User: Which surface of Protein S100, from Boreoeutheria, does this binder cover? The sequences are these.
Target: MSKPTETERCIESLIAVFQKYSGKDGNSFQLSKTEFLSFMNTELAAFTKNQKDPGVLDRMMKKLDLNSDGQLDFQEFLNLIGGLAVACHESFVKASQKRV
Starting binder: SNFLSDFFKEFLFNGNGNFDVEDFLEALAESDSPFHRALFRLFLILVIESSGEVKLSPREKRIFRKFLKRNPDLDEDFKKKIERIIERS

Computed backbone of the complex, before any changes:
Amino acid sequence: MSKPTETERCIESLIAVFQKYSGKDGNSFQLSKTEFLSFMNTELAAFTKNQKDPGVLDRMMKKLDLNSDGQLDFQEFLNLIGGLAVACHESFVKASQKRV
Amino acid sequence: SNFLSDFFKEFLFNGNGNFDVEDFLEALAESDSPFHRALFRLFLILVIESSGEVKLSPREKRIFRKFLKRNPDLDEDFKKKIERIIERS
């Protein structure tokens, strides 16, 4: 089979990390609050170590959890990851425009 | 939807937001984690889609070059697009 595209490699990696954290409670299709916190503190430590508001991750989880069952499915997880990428990109574009 | 914008405005910029995007990007570029590499690739895809108005700082150029050097198996067309952005800046 031909080599995967960069987009396909990104998707594979995102699926893999979701599955790495979501399978511990026996439901590989959803990420519990405990698993979400573990993911954030392990994979996104740069955000969590500098947070001064301890309630931010809880509020983030609640907004992402559309059905309020304390679980995140893969689409909700992708909303988090996509939002992070967009926020980083927006900050980058803003800084670049100031240098023009 | 506004979910993403509201979440990340609150998360990244709320109060004493000490999150430095360049520090974060450099950490991703230096990481051996497949997930961190995927995040950096997503960021770069967005940069490429921003068209040709991007001007990199000297630090951003070093970060981008580091990512390219540490990821030699990147798709050649993708790599060339990033190299062009670095050169134009």
């Amino acid at each position: 089979m031909s080599k995967p595209t960069e987009t396909e490699r990104c998707i594979e990696s995102l699926i893999a990390v979701f599955q790495k954290y979501s399978g511990k409670d026996g439901n590989s299709f959803q990420l519990s609050k405990t698993e979400f916190l573990s993911f954030m503190n392990t994979e996104l430590a740069a955000f969590t170590k500098n947070q001064k508001d301890p309630g931010v991750l809880d509020r983030m989880m609640k907004k992402l959890d559309l059905n309020s069952d304390g679980q995140l499915d893969f689409q909700e997880f992708l909303n988090l990851i996509g939002g992070l990428a967009v926020a980083c990109h927006e900050s980058f574009v803003k800084a670049s425009q100031k240098r023009v | 939807s506004n979910f993403l914008s509201d979440f990340f405005k609150e998360f990244l910029f709320n109060g004493n937001g000490n999150f430095d995007v360049e520090d974060f990007l450099e950490a991703l570029a230096e990481s051996d984690s497949p997930f961190h590499r995927a995040l950096f690739r997503l960021f770069l895809i967005l940069v490429i889609e921003s068209s040709g108005e991007v001007k990199l700082s000297p630090r951003e150029k070093r970060i981008f070059r580091k990512f390219l050097k540490r990821n030699p198996d990147l798709d050649e067309d993708f790599k060339k697009k990033i190299e062009r952005i670095i050169e134009r800046s």

Reply: It covers a largely greasy surface built from several target helices. Leu14, Val17, Phe39, Phe47, Ile81, Leu84, Cys88 and Phe92 supply much of the oily area, while charged residues such as Glu6, Glu43, Lys94 and Arg99 lie among and around them. The 89-residue binder lays its first and third helices over much of this surface, and its fourth helix reaches Phe92 and Arg99. Both the structures and the verdicts here are computed, not measured, so whether any version really binds is unknown.

User: Start with the first helix and two loops. What happens with L12F, N16G and E53I together?

Reply: In the starting design, binder Leu12 rests against target Phe47 and Ala87. Asn16 lies loosely near Lys52, and Glu53 near Ser96. The triple mutant is level with the start in the prediction, so none of the three mutations is carried forward. Phe12 still meets Phe47 but swaps Ala87 for Met40 and Met60, while Gly16 and Ile53 stay peripheral. The larger ring probably trades one greasy neighbourhood for another, with no clear net gain.

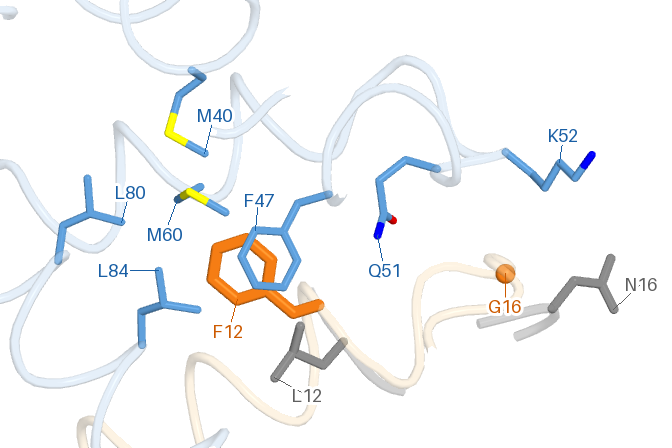
Close-up of L12F and N16G, with the old side chains gray, the new ones orange and target residues including Phe47, Lys52 and Met60 blue. Throughout, dashed lines are the polar contacts of just the one model drawn; the description keeps to bonds found in a majority of the models.

User: The next step is on the third helix: F35Y with F43M. What do those phenylalanines do first?

Reply: Binder Phe35 fills a greasy pocket formed by target Leu14, Val17, Phe39, Leu44 and Ile81, beside Glu43. Phe43 rests against Cys88, His89 and Phe92. With both mutations, the design is a far poorer predicted binder, and the lead stays as it was. Tyr35 keeps Val17 and Glu43 but otherwise sits by Ser13, Ala16 and Lys20, while Met43 holds its old contacts and adds Ala85. Tyrosine's polar hydroxyl may suit the oily pocket badly, though the step doesn't separate the two mutations.

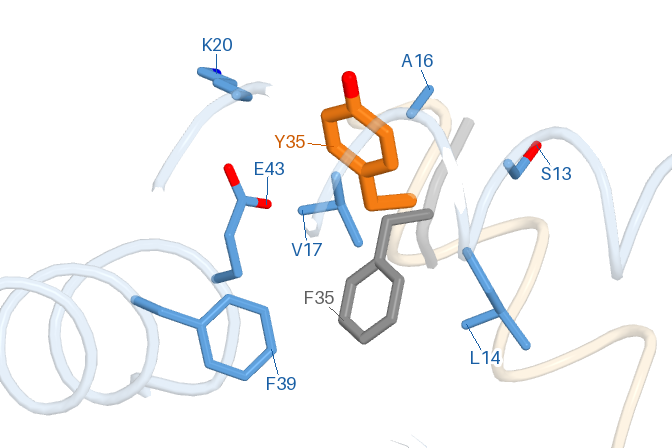
Close-up of F35Y, with target residues including Val17, Phe39 and Glu43.

User: And if position 35 becomes smaller but stays greasy, as in F35L, together with L39I?

Reply: Phe35 starts in that same pocket, and binder Leu39 lies against target Leu84. This time the modelled interface improves, and the pair becomes the current lead. Leu35 keeps Val17, Phe39, Glu43 and Ile81, while Ile39 sits more loosely near Leu44, Ile81, Leu84 and Ala85. Binder Ser33 also gains a hydrogen bond to target Glu43. A smaller, wholly nonpolar side chain may fit the pocket with less crowding, but the credit belongs to the pair.

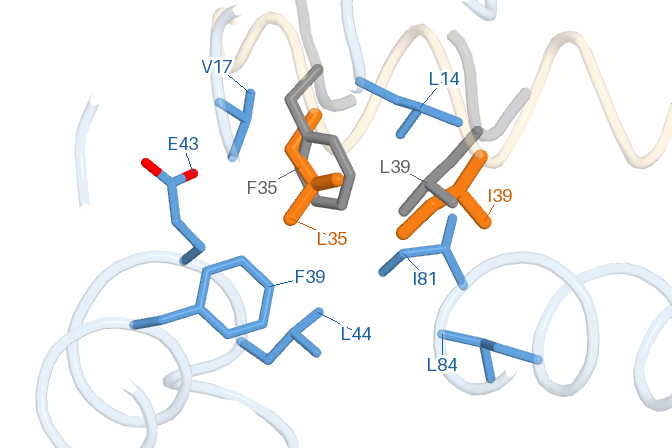
Close-up of F35L and L39I, with target residues including Val17, Phe39, Ile81 and Leu84.

User: Further along that helix, what about L46N with V54A?

Reply: Binder Leu46 lies against target Ala85, Val86 and His89, and its backbone hydrogen-bonds to His89. Val54 touches Phe92. The double mutant falls far behind in the prediction and is dropped. Asn46 keeps the backbone bond and the His89 contact but loses Ala85 and Val86; Ala54 still reaches Phe92. A polar amide is likely a poor match for those small greasy residues, although V54A could contribute too.

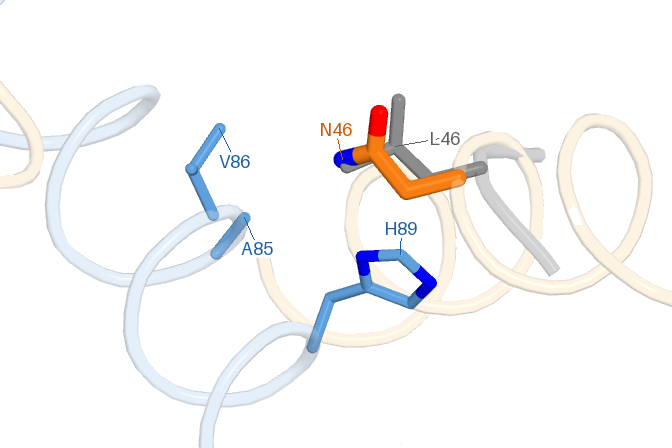
Close-up of L46N, with target residues Ala85, Val86 and His89.

User: Back on the first helix, how does L4I with F13E fare?

Reply: In the current lead, neither binder Leu4 nor Phe13 has a steady contact with the target. The pair comes out ahead in the prediction and becomes the new lead. Ile4 now rests against target Leu64 and Leu80. Glu13 hydrogen-bonds to Ser91 and forms a salt bridge with Lys94. The acid's charge plausibly suits that lysine, whereas the phenylalanine had nothing greasy to hold, but Ile4 may share the gain.

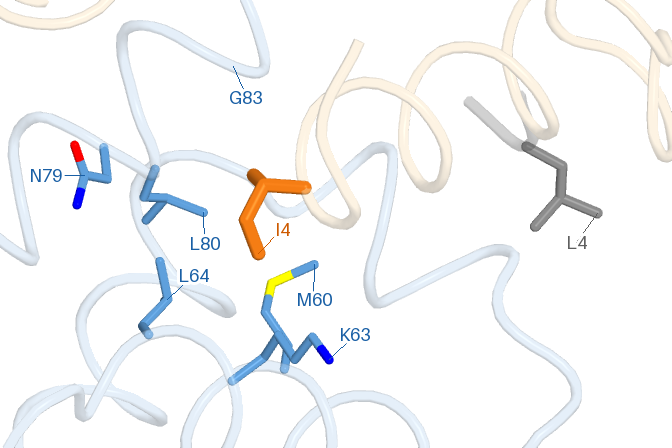
Close-up of L4I, with the old binder laid onto the new pose and target residues including Leu64, Leu80 and Gly83.

User: Could an acid also work at position 7? Take F7E, alongside V21L.

Reply: Binder Phe7 sits on target Val56 and Met60, and Val21 touches Cys88, Ser91 and Phe92. The double mutant is a poorer predicted binder, so both residues stay as they were. Glu7 pairs with Arg59 and Lys63 and still touches Met60, but it gives up Val56. Leu21 keeps all of its predecessor's contacts. Apparently the new charge pairs don't repay the lost greasy contact, if F7E is the main cause.

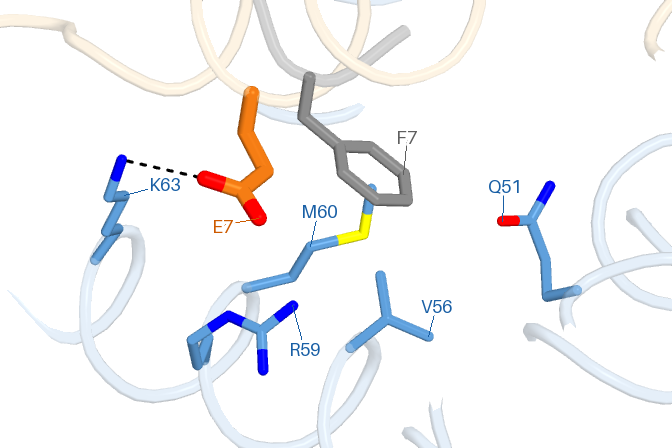
Close-up of F7E, with target residues including Val56, Arg59, Met60 and Lys63.

User: What if the neighbouring Phe3 shrinks, in F3S with L74W?

Reply: Binder Phe3 lies against target Lys63, near the start of the first helix. Leu74, in a loop at the far side, hovers near Glu6 and Arg9. Predicted affinity is much lower with these mutations, and the lead doesn't change. Ser3 has no steady target contact, while Trp74 remains peripheral despite its size. Serine is probably too small to replace the ring at Lys63, though L74W clouds that reading.

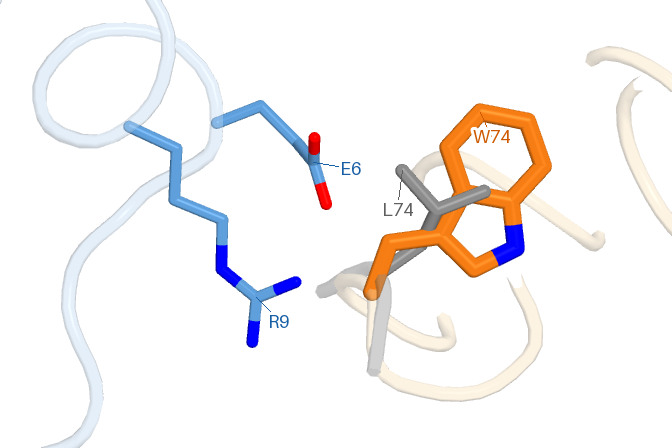
Close-up of L74W, with target residues Glu6 and Arg9.

User: Now a longer polar residue there: F3Q, with H36R and L46A. What is at stake?

Reply: Phe3 touches target Lys63, and the side chain of binder His36 hydrogen-bonds to the backbone of Glu43. Leu46 covers Ala85, Val86 and His89. The triple mutant underperforms the current lead badly in silico and is set aside. Gln3 holds nothing steadily. Arg36 keeps the bond and leans on Glu43, so that contact survives, while Ala46 retains only His89. Lost greasy bulk at positions 3 and 46 is a likely reason, with no way to divide the blame.

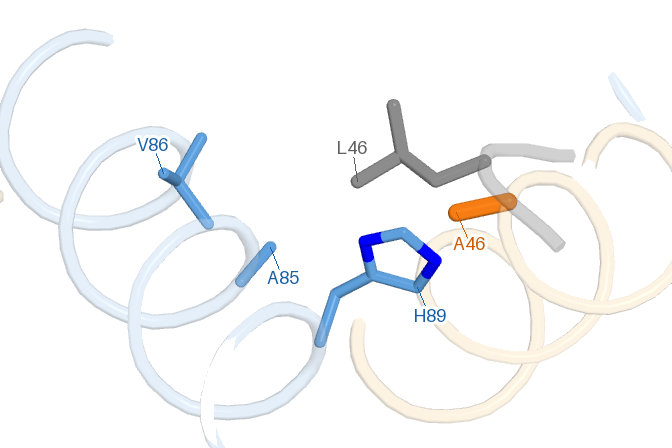
Close-up of L46A, with target residues Ala85, Val86 and His89.

User: Does restoring the bigger ring at 35 help? The step is L35F with E13F and V21A.

Reply: Binder Leu35 sits among target Val17, Phe39, Glu43 and Ile81. Glu13 is bonded to Ser91 and Lys94, and Val21 touches Cys88, Ser91 and Phe92. The combination is a far poorer predicted binder, so the lead keeps all three of its residues. Phe35 does regain Leu14 and Leu44, but Phe13 has no steady contact and Ala21 keeps only Cys88. The lost charge pairing and greasy bulk may outweigh the fuller pocket; the step can't say which mutation matters most.

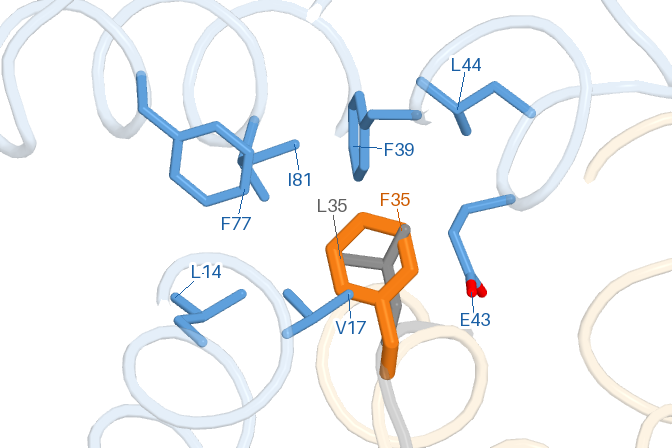
Close-up of L35F, with target residues including Leu14, Val17, Phe39 and Ile81.

User: What about reversing the charge, in E13R, with S5V and F43L?

Reply: Glu13 is the partner of target Ser91 and Lys94. Binder Ser5 rests on Gly83 and Val86, and Phe43 covers Cys88, His89 and Phe92. The modelled interface deteriorates, and none of these mutations is kept. Arg13 finds no steady contact, Val5 adds Ala87, and Leu43 lets go of Phe92. Placing a positive charge where Lys94 had an acidic partner is a plausible fault, but the smaller side chain at 43 could matter as well.

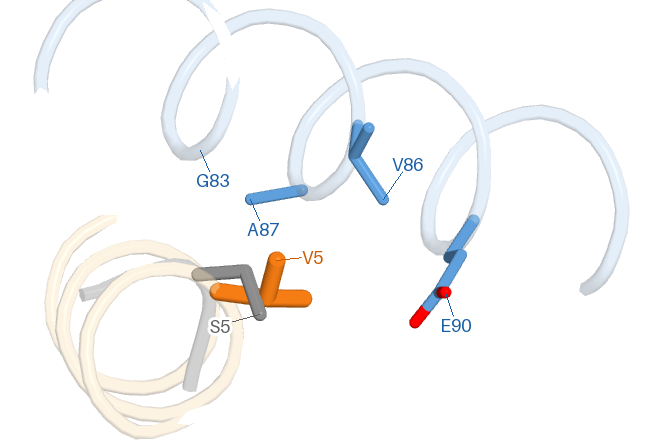
Close-up of S5V, with target residues Gly83, Val86, Ala87 and Glu90.

User: On the fourth helix, does a greasy residue suit position 60? Try E60L with L74F.

Reply: Binder Glu60 touches target Phe92 and forms a salt bridge with Arg99, while Leu74 is only loosely near Glu6 and Arg9. The pair comes out far behind in the prediction and is not adopted. Leu60 still meets Phe92 but cannot pair with Arg99, and Phe74 now rests against Glu6. Losing the negative charge beside Arg99 is the likelier reason, though L74F isn't ruled out.

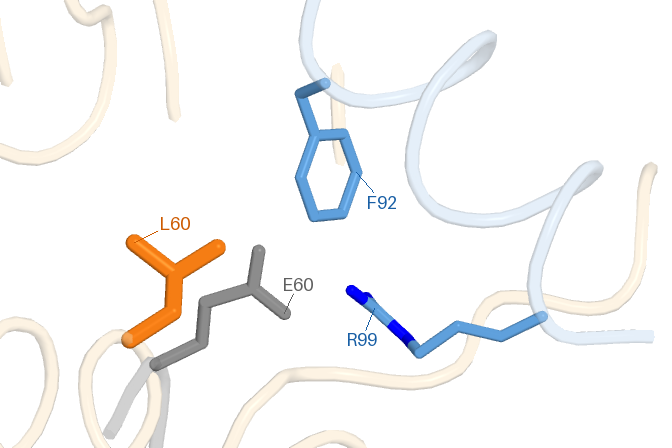
Close-up of E60L, with target residues Phe92 and Arg99.

User: Then keep an acid there: E60D, together with L12F and F19M. What does the current lead have at those places?

Reply: Glu60 pairs with target Arg99 and touches Phe92. Binder Leu12 contacts Phe47, Ala87 and Cys88, and Phe19 lies on Ala46. This trio is a better predicted binder and becomes the current lead. Asp60 preserves both the salt bridge and the Phe92 contact, and Met19 stays on Ala46. Phe12 keeps its predecessor's contacts and adds Leu84 and Ser91. That wider greasy cover may explain the gain, but L12F has also appeared in a set that gained nothing, so the credit stays shared.

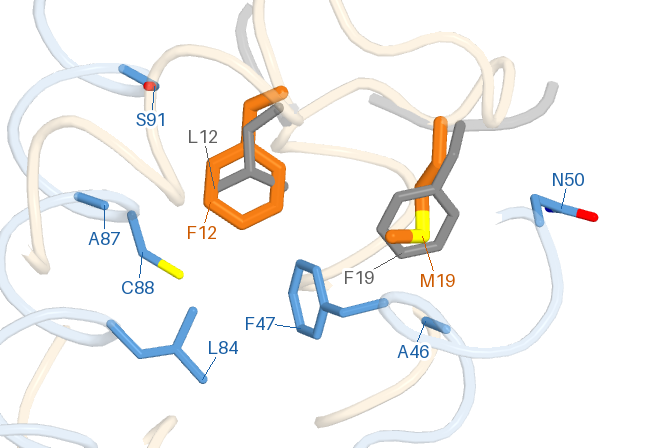
Close-up of L12F and F19M, with target residues including Ala46, Phe47, Leu84 and Cys88.

User: Is there room for more bulk at position 38? The step is A38V with S89N.

Reply: Binder Ala38 touches target Leu14, and Ser89, at the chain's end, touches nothing steadily. Predicted affinity is essentially unchanged, so the lead stands. Val38 keeps Leu14 and adds Cys10; Asn89 remains free of the target. The small extra greasy contact seems tolerated rather than valuable.

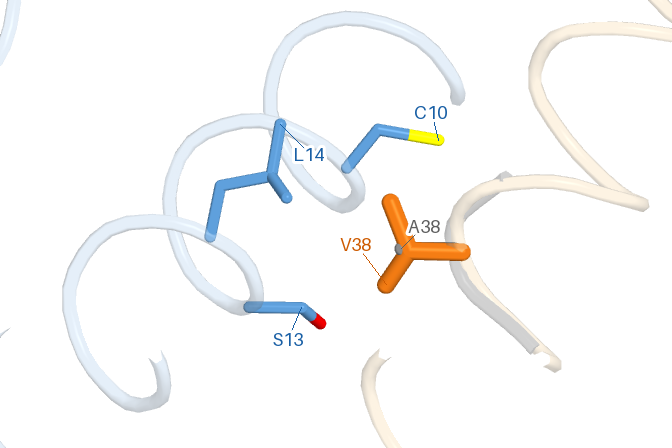
Close-up of A38V, with target residues Cys10, Ser13 and Leu14.

User: What do N14G, K55R and K66I do as a set?

Reply: Neither Asn14 nor Lys66 of the binder has a steady target contact. Lys55 uses its backbone to hydrogen-bond with Ser96 and Arg99. The set performs on a par with the current lead in silico and isn't carried forward. Gly14 and Ile66 still touch nothing, while Arg55 keeps the backbone bond to Arg99 but not the one to Ser96. Since lysine and arginine share a charge and the backbone does the bonding, a small effect is unsurprising.

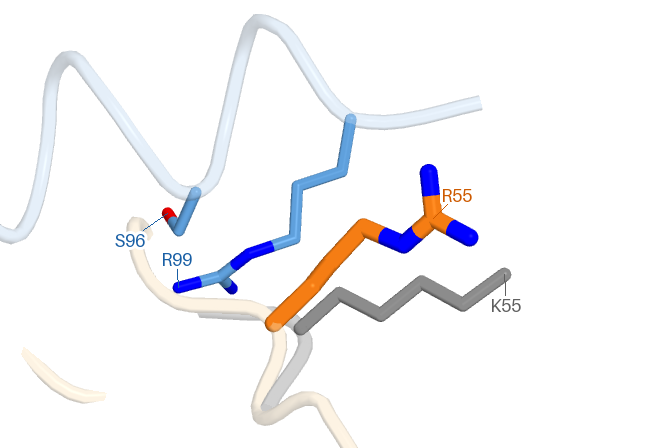
Close-up of K55R, with target residues Ser96 and Arg99.

User: Position 46 again, now L46P, with S57T. What does the prediction say?

Reply: Leu46 lies against target Ala85, Val86 and His89, and binder Ser57 touches Arg99. The double mutant trails the current lead in the prediction and is rejected. Pro46 keeps only His89, whereas Thr57 still meets Arg99. Proline offers less greasy reach and tends to disturb a helix, so L46P is the natural suspect, though not an isolated one.

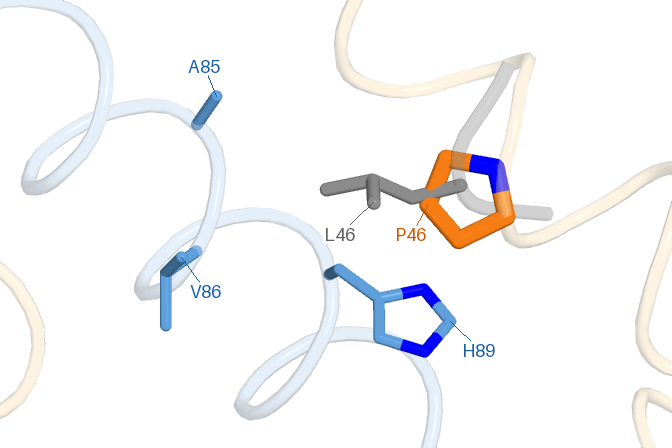
Close-up of L46P, with target residues Ala85, Val86 and His89.

User: Can position 5 take a long charged side chain? Consider S5R with A38V.

Reply: Ser5 rests on target Gly83, and Ala38 on Leu14. The modelled interface neither improves nor deteriorates appreciably, so the lead is retained. Arg5 moves its contact to Val86 and Ala87, and Val38 again reaches Cys10 as well as Leu14. The arginine's long chain probably makes up for the contact it leaves.

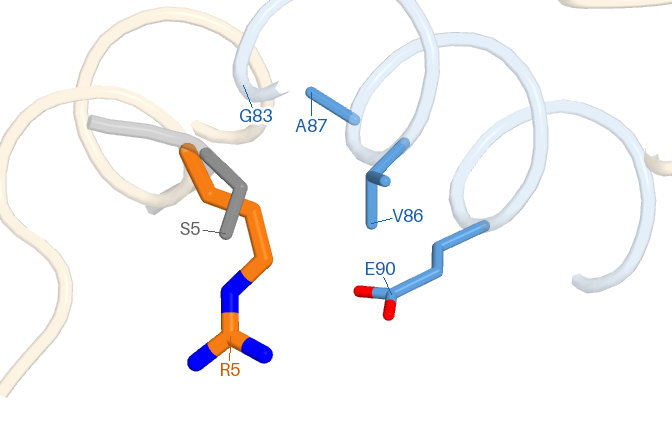
Close-up of S5R beside A38V, with target residues Gly83, Val86, Ala87 and Glu90.

User: And S5R with P34K instead?

Reply: Ser5 again starts on target Gly83, while binder Pro34 lies loosely near Val17. The prediction puts this pair level with the current lead, which remains in place. Arg5 takes up Val86 and Ala87 once more, and Lys34 rests against Ser13 and Val17. Evidently these extra contacts are modest, perhaps because both long side chains are flexible.

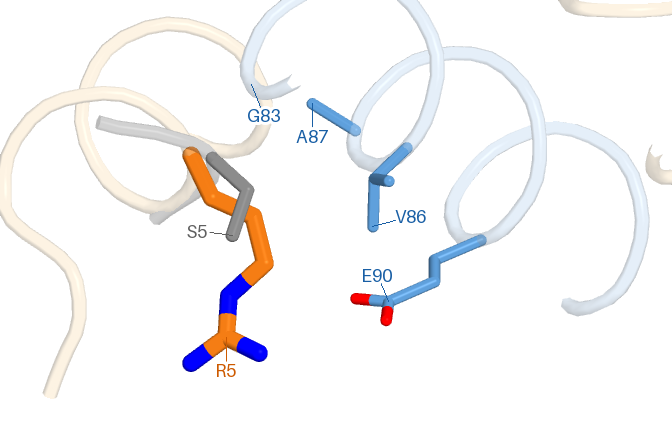
Close-up of S5R beside P34K, with target residues Gly83, Val86, Ala87 and Glu90.

User: How about S5R paired with K55R?

Reply: Ser5 touches target Gly83, and the backbone of Lys55 bonds to Ser96 and Arg99. No real change in predicted affinity follows, and neither mutation is adopted. Arg5 sits on Val86 and Ala87 as before, and Arg55 keeps both backbone bonds. Like charge replaces like at 55, which probably leaves little to gain or lose.

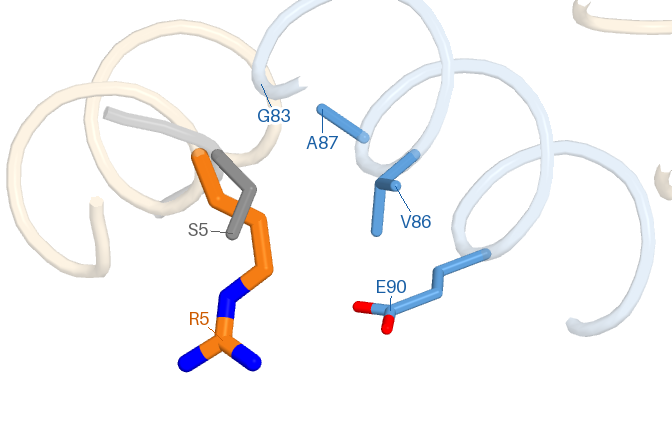
Close-up of S5R beside K55R, with target residues Gly83, Val86, Ala87 and Glu90.

User: Finally, F8L with S50Y. What do the old residues touch?

Reply: Binder Phe8 covers target Phe47, Leu80 and Leu84, and Ser50 lies loosely near His89. The pair is a poorer predicted binder, so the lead holds. Leu8 keeps Phe47 and Leu84 but exchanges Leu80 for Gly83, and Tyr50 now rests on His89. Ile4 also loses Leu80 and Gly83. Leucine may fill this greasy patch less fully than phenylalanine, though S50Y could share the blame.

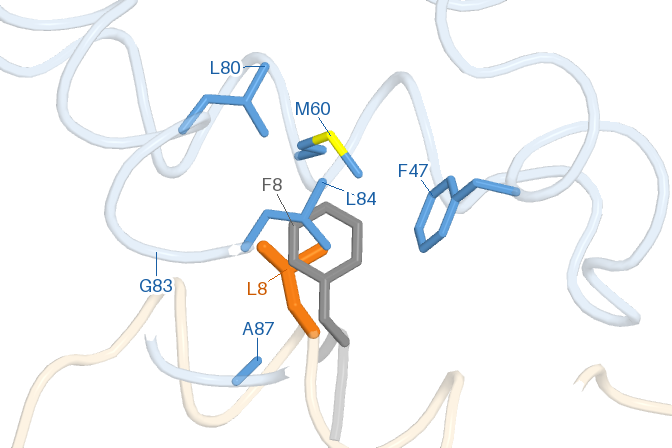
Close-up of F8L, with target residues including Phe47, Leu80, Gly83 and Leu84.

User: So which design stands at the end, and how does it compare with the start?

Reply: It is the lead set by the step with L12F, F19M and E60D, which also carries F35L, L39I, L4I and F13E. It is a far better predicted binder than the starting design.
Final binder: SNFISDFFKEFFENGNGNMDVEDFLEALAESDSPLHRAIFRLFLILVIESSGEVKLSPRDKRIFRKFLKRNPDLDEDFKKKIERIIERS

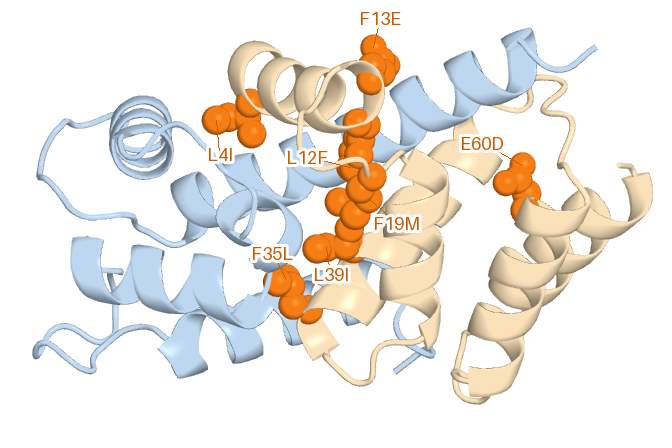
The whole final complex, with the target pale blue, the binder pale orange and the side chains that differ from the start as orange spheres.

User: What, then, does this target want from a binder?

Reply: The predictions favor greasy side chains over the oily surface, with charges only where a partner waits.

On the first helix, keep phenylalanine at 3, 7 and 8. Serine or glutamine at 3, glutamate at 7 and leucine at 8 all appear in poorer sets. Isoleucine at 4 belongs to a set that improves, and position 12 accepts leucine or phenylalanine.

On the third helix, leucine at 35 suits the pocket around Val17, Phe39 and Ile81; tyrosine, and a return to phenylalanine, both come with large losses. Keep leucine at 46, against Ala85 and Val86, since asparagine, alanine and proline each accompany a decline. Phenylalanine at 43 is the safer choice for covering Cys88, His89 and Phe92.

Acids belong at two places: glutamate at 13, facing Lys94, and aspartate or glutamate at 60, facing Arg99. Avoid greasy replacements at either, and arginine at 13. Positions 5, 34, 38 and 55 look forgiving: arginine at 5 or 55, lysine at 34 and valine at 38 change little.

Every step combines mutations, so these are patterns rather than proofs. The firmest is leucine at 46, where three different replacements all sit in poorer predicted binders.